Ranking antibody variants against a PRC-barrel protein

The target was a PRC-barrel domain-containing protein from Pseudonocardiales, possibly a single domain of it: MLFSEARRRDVVSTDTATRVARVDGFVVAAGPARVVLLRLGKVAGEGSLLSWEDLEGFGPDAATIADVSVIRTPHDEMEKRADSRELEIMGKRVITERGDELGNITDVDFDLDTGAVTTFLTRKEAIAADRLIGHGRYAVVVST

The starting design was an antibody Fv: VH: QITLKESGPTLVKPTQTLTLTCTFSGFSSSEDGMGGSWIRQPPGKALEWLASIGSLNIKDYNPSLKSRLTVTKDTSKNQVVLTMTNMDPVDTATYYCARDNGGLFGYWGQGTLVTVSS VL: DIQMTQSPSSLSTSVGDRVTITCRASQDIRDDLAWYQQKPGKAPKLLIYDAKFLQSGVASRFSGSGSGTDFTFTISSLQPEDVATYFCQQLESDEPTFGQGTKLEIK

Here is the predicted structure of the unmutated complex.
Amino acid sequence: MLFSEARRRDVVSTDTATRVARVDGFVVAAGPARVVLLRLGKVAGEGSLLSWEDLEGFGPDAATIADVSVIRTPHDEMEKRADSRELEIMGKRVITERGDELGNITDVDFDLDTGAVTTFLTRKEAIAADRLIGHGRYAVVVST
Amino acid sequence: QITLKESGPTLVKPTQTLTLTCTFSGFSSSEDGMGGSWIRQPPGKALEWLASIGSLNIKDYNPSLKSRLTVTKDTSKNQVVLTMTNMDPVDTATYYCARDNGGLFGYWGQGTLVTVSS
Amino acid sequence: DIQMTQSPSSLSTSVGDRVTITCRASQDIRDDLAWYQQKPGKAPKLLIYDAKFLQSGVASRFSGSGSGTDFTFTISSLQPEDVATYFCQQLESDEPTFGQGTKLEIK
Repeated sequence: MLFSEARRRDVVSTDTATRVARVDGFVVAAGPARVVLLRLGKVAGEGSLLSWEDLEGFGPDAATIADVSVIRTPHDEMEKRADSRELEIMGKRVITERGDELGNITDVDFDLDTGAVTTFLTRKEAIAADRLIGHGRYAVVVST
Repeated sequence: QITLKESGPTLVKPTQTLTLTCTFSGFSSSEDGMGGSWIRQPPGKALEWLASIGSLNIKDYNPSLKSRLTVTKDTSKNQVVLTMTNMDPVDTATYYCARDNGGLFGYWGQGTLVTVSS
Repeated sequence: DIQMTQSPSSLSTSVGDRVTITCRASQDIRDDLAWYQQKPGKAPKLLIYDAKFLQSGVASRFSGSGSGTDFTFTISSLQPEDVATYFCQQLESDEPTFGQGTKLEIK
């Protein structure tokens, strides 16, 4: 599943069977490359962040949660950066440890069941996500 | 590759109810969601969104037309159906269905021209 | 609702020229903007999503930029097959709305 297709999915609370938010972004962590947080928009209540482990599922029609209590505000500096979109990798430059530029990320392929990230896509090539070392405000760094 | 095709009448009389069916085909995996939207375009004019149906049959309607519109989905037939009541000559337009991903329309049917006249 | 205003309404230019089309939203839509191409008698085709990302299979001469209320669509070097009408669309609200379009022609 591509980030561009999974982004904008409704977040549905199963306790009320209602739409409570929309997926607006993804935060990827290294070791292994995986989705760790969802940034949410159109939140019916408070908060803006959802941990991947708090999902009941991420299906073709919706992402599901048990109830709105799992949607939270940022509680540390990493989550504040996530909430501000600083940690979203779509559009960022990809560089190697040696400083070679591989292009800009156009999409990300991941497993809906596990959140595992498999591939970073650029206009030129597919980059295996197991090469991910880290990322920051301006770039994604991959192993050579 | 997902493809969409509109079917239904091409000529209706004023006051009649229009029923259009959008048939989805070419799903590449079980991860491909079936969210559908209807958009119309009067000759030489802008696109106008009519209705959407998505996850868990959550429906959204253009507020100016809501009283005239019904959208339904039949996943067993891969179909999204639009019903529009009390048709008028000003409703003459090309009617498109599109795959709806949170308001993003990545795949469109070819469209069907519906003419409303006596 | 959110109104989308495109500029210009029509444009005539030469093959190889740089083309710029702008879209203005009546309120902040963040980056929730798409660009579509529509050739005569055809359905719209998605070119750009989230203001700046190319849809799969779209030529690299197309690009988008902007956020908030002001957005720009660019064709870096116009080709003959780019004769079409171009539309912006906001998807920030539950009521998607479209610009009136820009008709692009070759001199």

Every effect on binding described here came from a calculation on a computed structure, and none from an experiment. Numbering is sequential along each chain, and binder residues are marked VH or VL.

The starting design sat on an arginine-rich face of the target. VL Asp31, Asp32 and Asp50 formed salt bridges among target Arg7, Arg8, Arg22 and Arg85, while VH Asp60 and VL Asp94 shared target Arg19. In CDR-H3, VH Arg99 and Asn101 met target Glu5 on a helix. Nonpolar contacts included VH Leu56 against target Val12, and VL Phe53 against target Met90 and Gly91.

1. Mutating VL phenylalanine 53 to tryptophan, in CDR-L2, gave a poorer predicted binder than the start. The phenyl ring had rested on target loop residues Met90 and Gly91. The larger indole may have fitted badly there, but the candidate could not be placed reliably enough to tell.

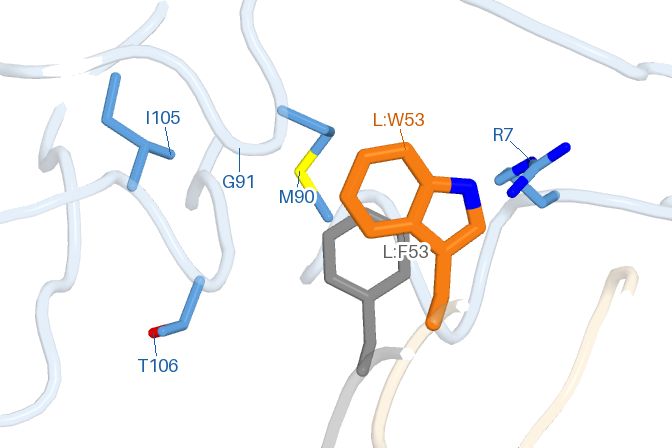
VL phenylalanine 53 to tryptophan beside target Met90 and Gly91, with the old side chain gray, the new one orange and target residues blue. Each close-up shows one of several predicted models, with close polar atoms joined by dashes; the text goes by what most predictions agree on, which may be fewer bonds.

2. With VH aspartate 60 to serine, in CDR-H2, computed binding went down. The aspartate had formed a salt bridge with target Arg19, which a neutral serine cannot do. That was a plausible cause, although the new pose was uncertain.

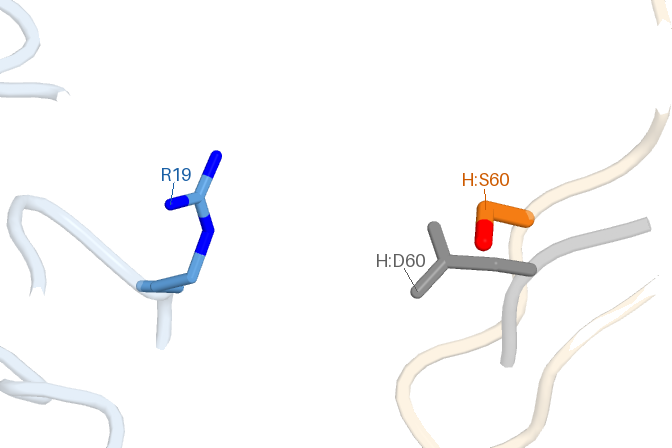
VH aspartate 60 to serine, with target Arg19.

3. The candidate carrying VL phenylalanine 53 to leucine ranked about the same as the start and was not kept. Leucine held on to target Met90 but gave up Gly91. Elsewhere, VH Asn101 lost its hydrogen bond to the backbone of target Glu5, while VH Asp32 settled against target Pro60 and VH Arg99 no longer sat close to target Arg9. These shifts may have offset one another.

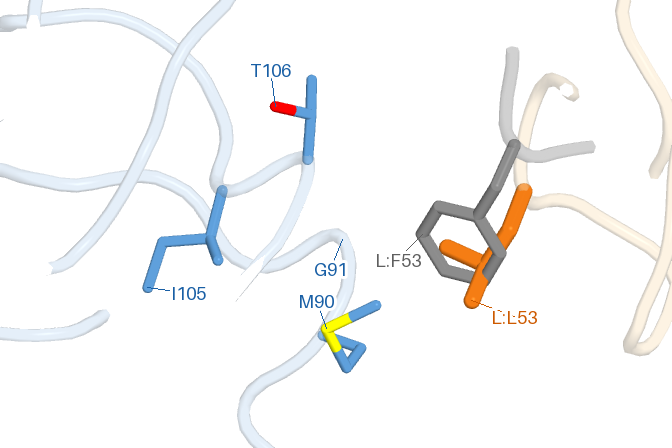
VL phenylalanine 53 to leucine, near target Met90 and Gly91.

4. Changing VL leucine 91 to phenylalanine, in CDR-L3, lowered computed binding. The leucine had lain against target Arg8, with its backbone hydrogen-bonded to target Arg22. No dependable pose emerged for the candidate, so crowding by the rigid ring was only a possible explanation.

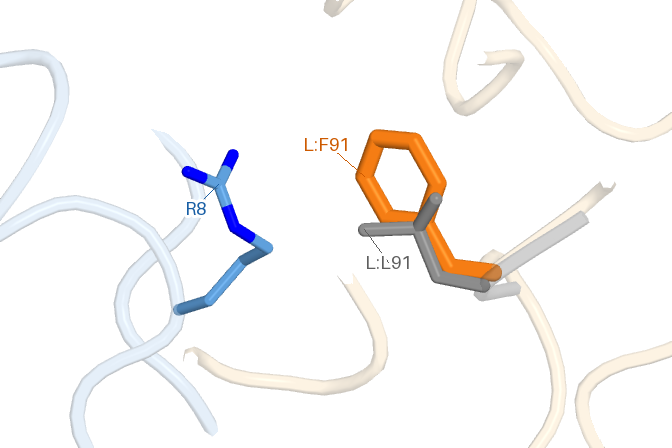
VL leucine 91 to phenylalanine, with target Arg8.

5. With VL leucine 91 to tryptophan, the candidate ranked far worse than the start. Its contacts were also unresolved. The larger of the two aromatic replacements had cost more, which suggested limited room beside target Arg8.

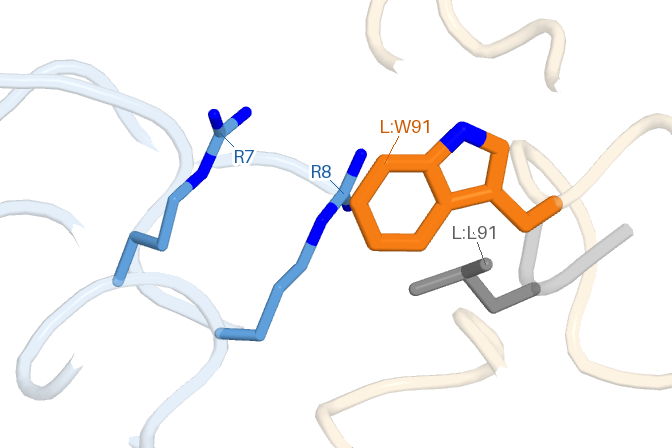
VL leucine 91 to tryptophan, beside target Arg7 and Arg8.

6. The candidate with VL aspartate 32 to tyrosine, in CDR-L1, was predicted to bind far more tightly and became the running best. The aspartate had made salt bridges with target Arg8 and Arg22. Tyrosine instead packed against target Arg7, Arg8 and Asp24 and hydrogen-bonded to Arg7 and Asp24. Arginine offers a flat guanidinium group and a hydrocarbon stem as well as a charge, so a ring tipped with a hydroxyl probably used this patch more fully.

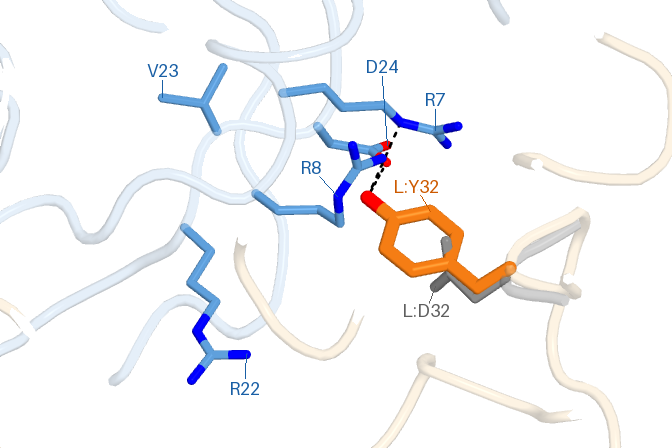
VL aspartate 32 to tyrosine, among target Arg7, Arg8, Arg22 and Asp24.

7. Computed binding fell sharply with VH arginine 99 to methionine, in CDR-H3. In the running best the arginine only grazed target Glu5, and the methionine candidate had no trustworthy pose. Lost charge attraction may have mattered, but so light a contact did not explain the size of the drop.

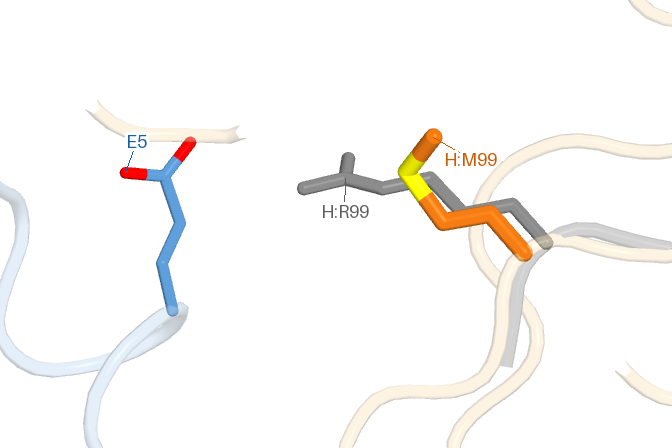
VH arginine 99 to methionine, with target Glu5.

8. Mutating VH glutamate 31 to threonine, in CDR-H1, produced a better predicted binder, and the mutation was carried forward alongside VL Tyr32. The glutamate had no consistent partner in the running best, whereas threonine brushed target Met1, Arg9 and Pro60. VH Arg99 also regained its salt bridge with target Glu5, so the benefit may have been indirect.

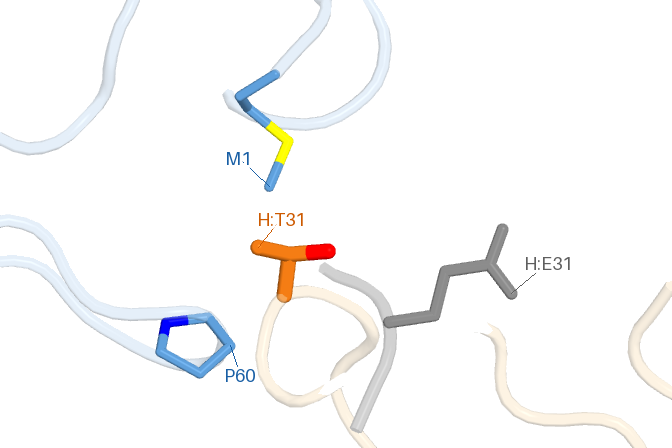
VH glutamate 31 to threonine near target Met1 and Pro60, with the old binder overlaid on the new pose.

9. The candidate with VH asparagine 101 to aspartate, in CDR-H3, was predicted to bind much more weakly. The asparagine had hydrogen-bonded to target Glu5, including its backbone, and through its own backbone to target Arg8. Aspartate has nearly the same shape but lacks the amide hydrogen donor, and would bring negative charge toward that glutamate. This reading remained an inference, since the new arrangement was unclear.

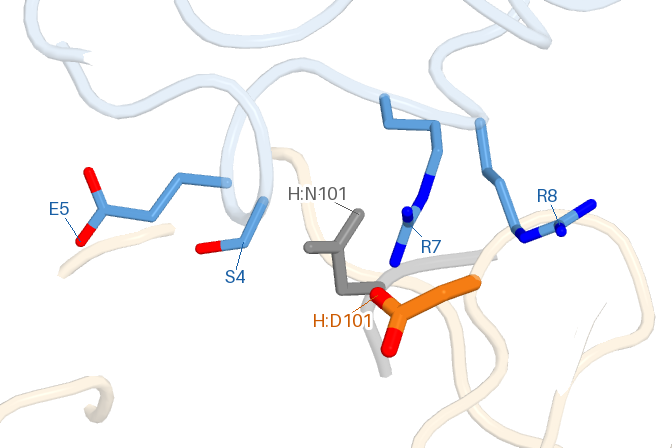
VH asparagine 101 to aspartate, beside target Glu5 and Arg8.

10. Changing VL serine 93 to tyrosine, in CDR-L3, gave a much poorer predicted binder. Both side chains merely skimmed target Lys42, so the local contacts explained little. Among other shifts, VL Asp94 lost a salt bridge with target Arg22, and VL Arg30 came close to target Arg22 and Arg39. The bulky ring may have disturbed the surrounding charge pairing.

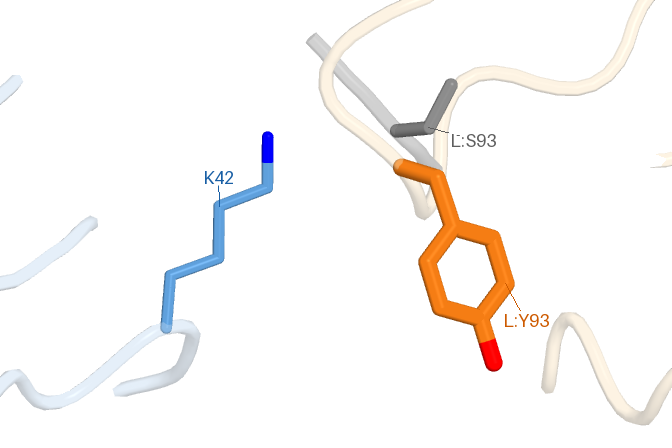
VL serine 93 to tyrosine, with target Lys42.

11. Computed binding went up with VH leucine 56 to phenylalanine, in CDR-H2, which joined VL Tyr32 and VH Thr31 in the running best. The ring kept leucine's contact with target Val12 and also reached target Thr64. Both lay on strands, and the broader side chain probably covered that surface better.

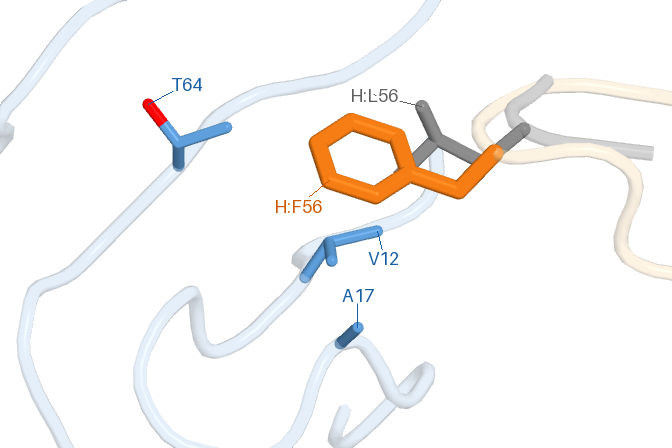
VH leucine 56 to phenylalanine, near target Val12, Ala17 and Thr64.

12. Made again on this running best, VL phenylalanine 53 to leucine ranked far worse. As in candidate 3, leucine retained target Met90 and lost Gly91. This time VL Arg30 approached the like charge of target Arg39, although new hydrogen bonds also appeared elsewhere. The contacts did not clearly explain why a once neutral mutation became costly; its effect apparently depended on the rest of the design.

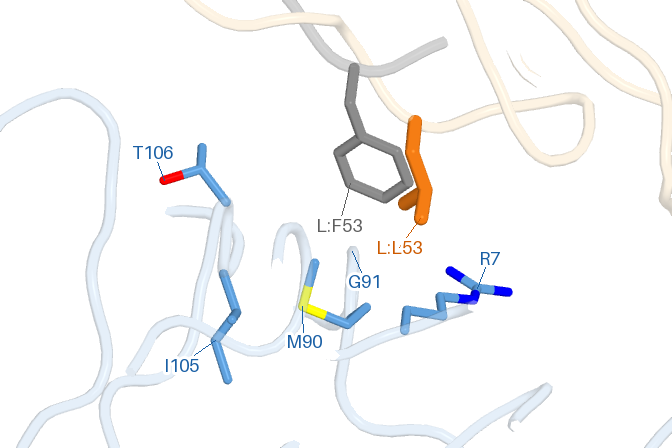
VL phenylalanine 53 to leucine, with target Arg7, Met90 and Gly91.

13. Mutating VL tyrosine 32 to glutamate sent computed binding steeply down. Glutamate formed salt bridges with target Arg7 and Arg8, but it gave up the ring's packing and put negative charge beside target Asp24, formerly a hydrogen-bond partner. VL Asp31 also lost its salt bridge with target Arg7. Both acids tried here ranked well below tyrosine, suggesting that packing and hydrogen bonding suited this site better than charge pairing.

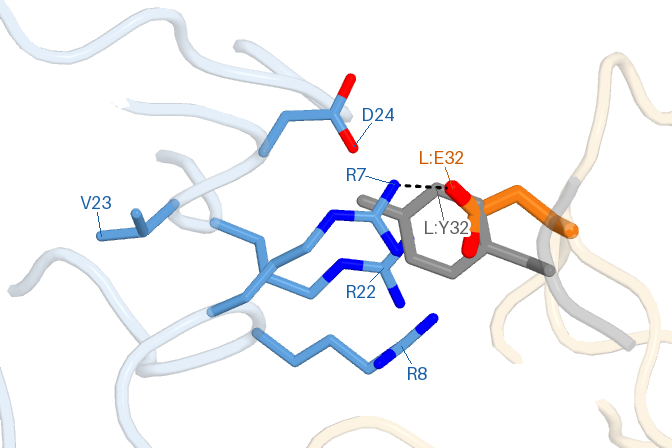
VL tyrosine 32 to glutamate, among target Arg7, Arg8 and Asp24.

14. The candidate with VL phenylalanine 53 to tyrosine was predicted to bind more weakly. Its ring stayed on target Met90 but traded Gly91 for Thr106, and VL Arg30 again neared target Arg39. The added hydroxyl may have nudged the ring from its preferred seat.

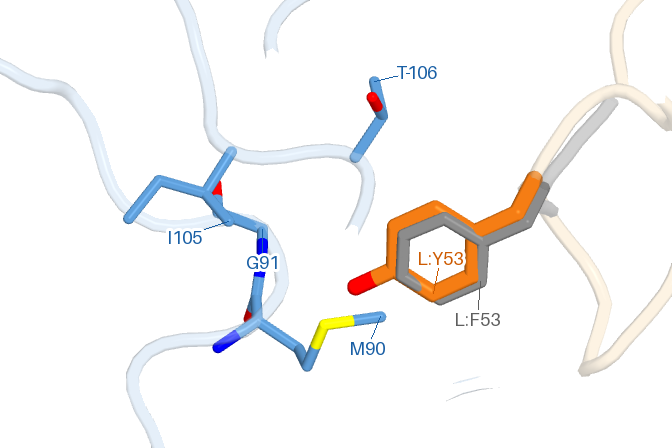
VL phenylalanine 53 to tyrosine, beside target Met90, Gly91 and Thr106.

15. With VH serine 30 to glycine, in CDR-H1, computed binding was essentially unchanged, and the running best stood. Serine had made only glancing contact with target Pro60 and glycine had no lasting partner, so there was probably little to lose.

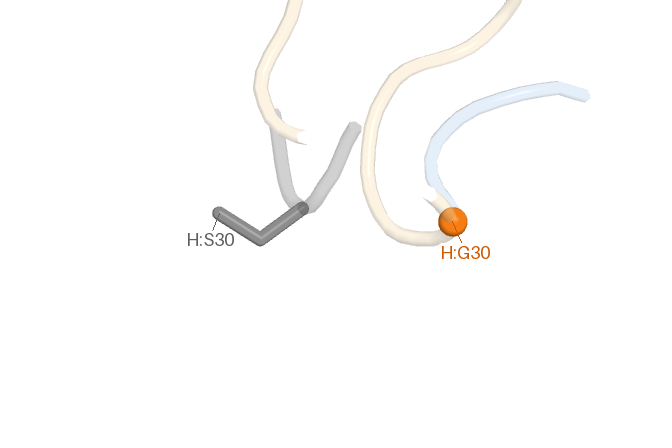
VH serine 30 to glycine, with the old binder overlaid on the new pose and no target residue near enough to draw.

The best design overall was candidate 11, which combined VL aspartate 32 to tyrosine, VH glutamate 31 to threonine and VH leucine 56 to phenylalanine. It ranked far better than the start, and its interface was predicted with confidence.

Its sequence was: VH: QITLKESGPTLVKPTQTLTLTCTFSGFSSSTDGMGGSWIRQPPGKALEWLASIGSFNIKDYNPSLKSRLTVTKDTSKNQVVLTMTNMDPVDTATYYCARDNGGLFGYWGQGTLVTVSS VL: DIQMTQSPSSLSTSVGDRVTITCRASQDIRDYLAWYQQKPGKAPKLLIYDAKFLQSGVASRFSGSGSGTDFTFTISSLQPEDVATYFCQQLESDEPTFGQGTKLEIK

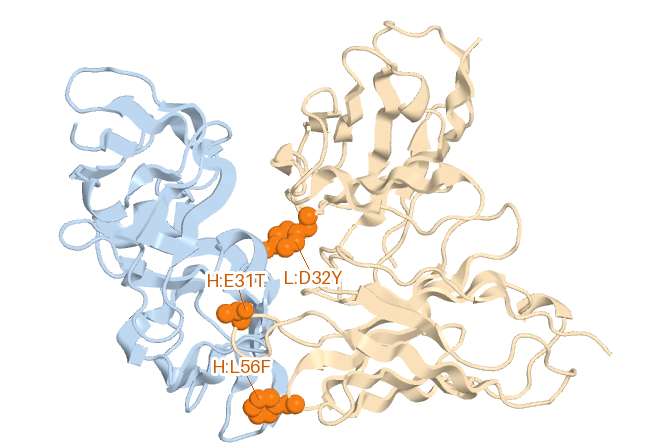
The whole final complex, with the target pale blue, the binder pale orange and the side chains that differ from the start as orange spheres.

Against this target, the predictions favored a binder that met the arginines with packing as well as charge. Around target Arg7, Arg8 and Asp24, that meant tyrosine over either acid at VL 32, and leucine over the aromatics tried at VL 91. Acids still had a place: aspartate outranked serine at VH 60, opposite target Arg19, and VL Asp31, Asp50 and Asp94 made salt bridges, though they were never varied. Near target Glu5, the preference was for positively charged arginine at VH 99 and the neutral amide of asparagine at VH 101.

Phenylalanine was favored at VH 56, on target Val12 and Thr64, and at VL 53, on target Met90 and Gly91, where no replacement improved on it. At the lightly contacting VH 31, threonine ranked above glutamate. The predictions argued against bulky rings at VL 91 and 93, against removing the charges at VH 60 and 99, and against placing an acid beside target Glu5 or Asp24.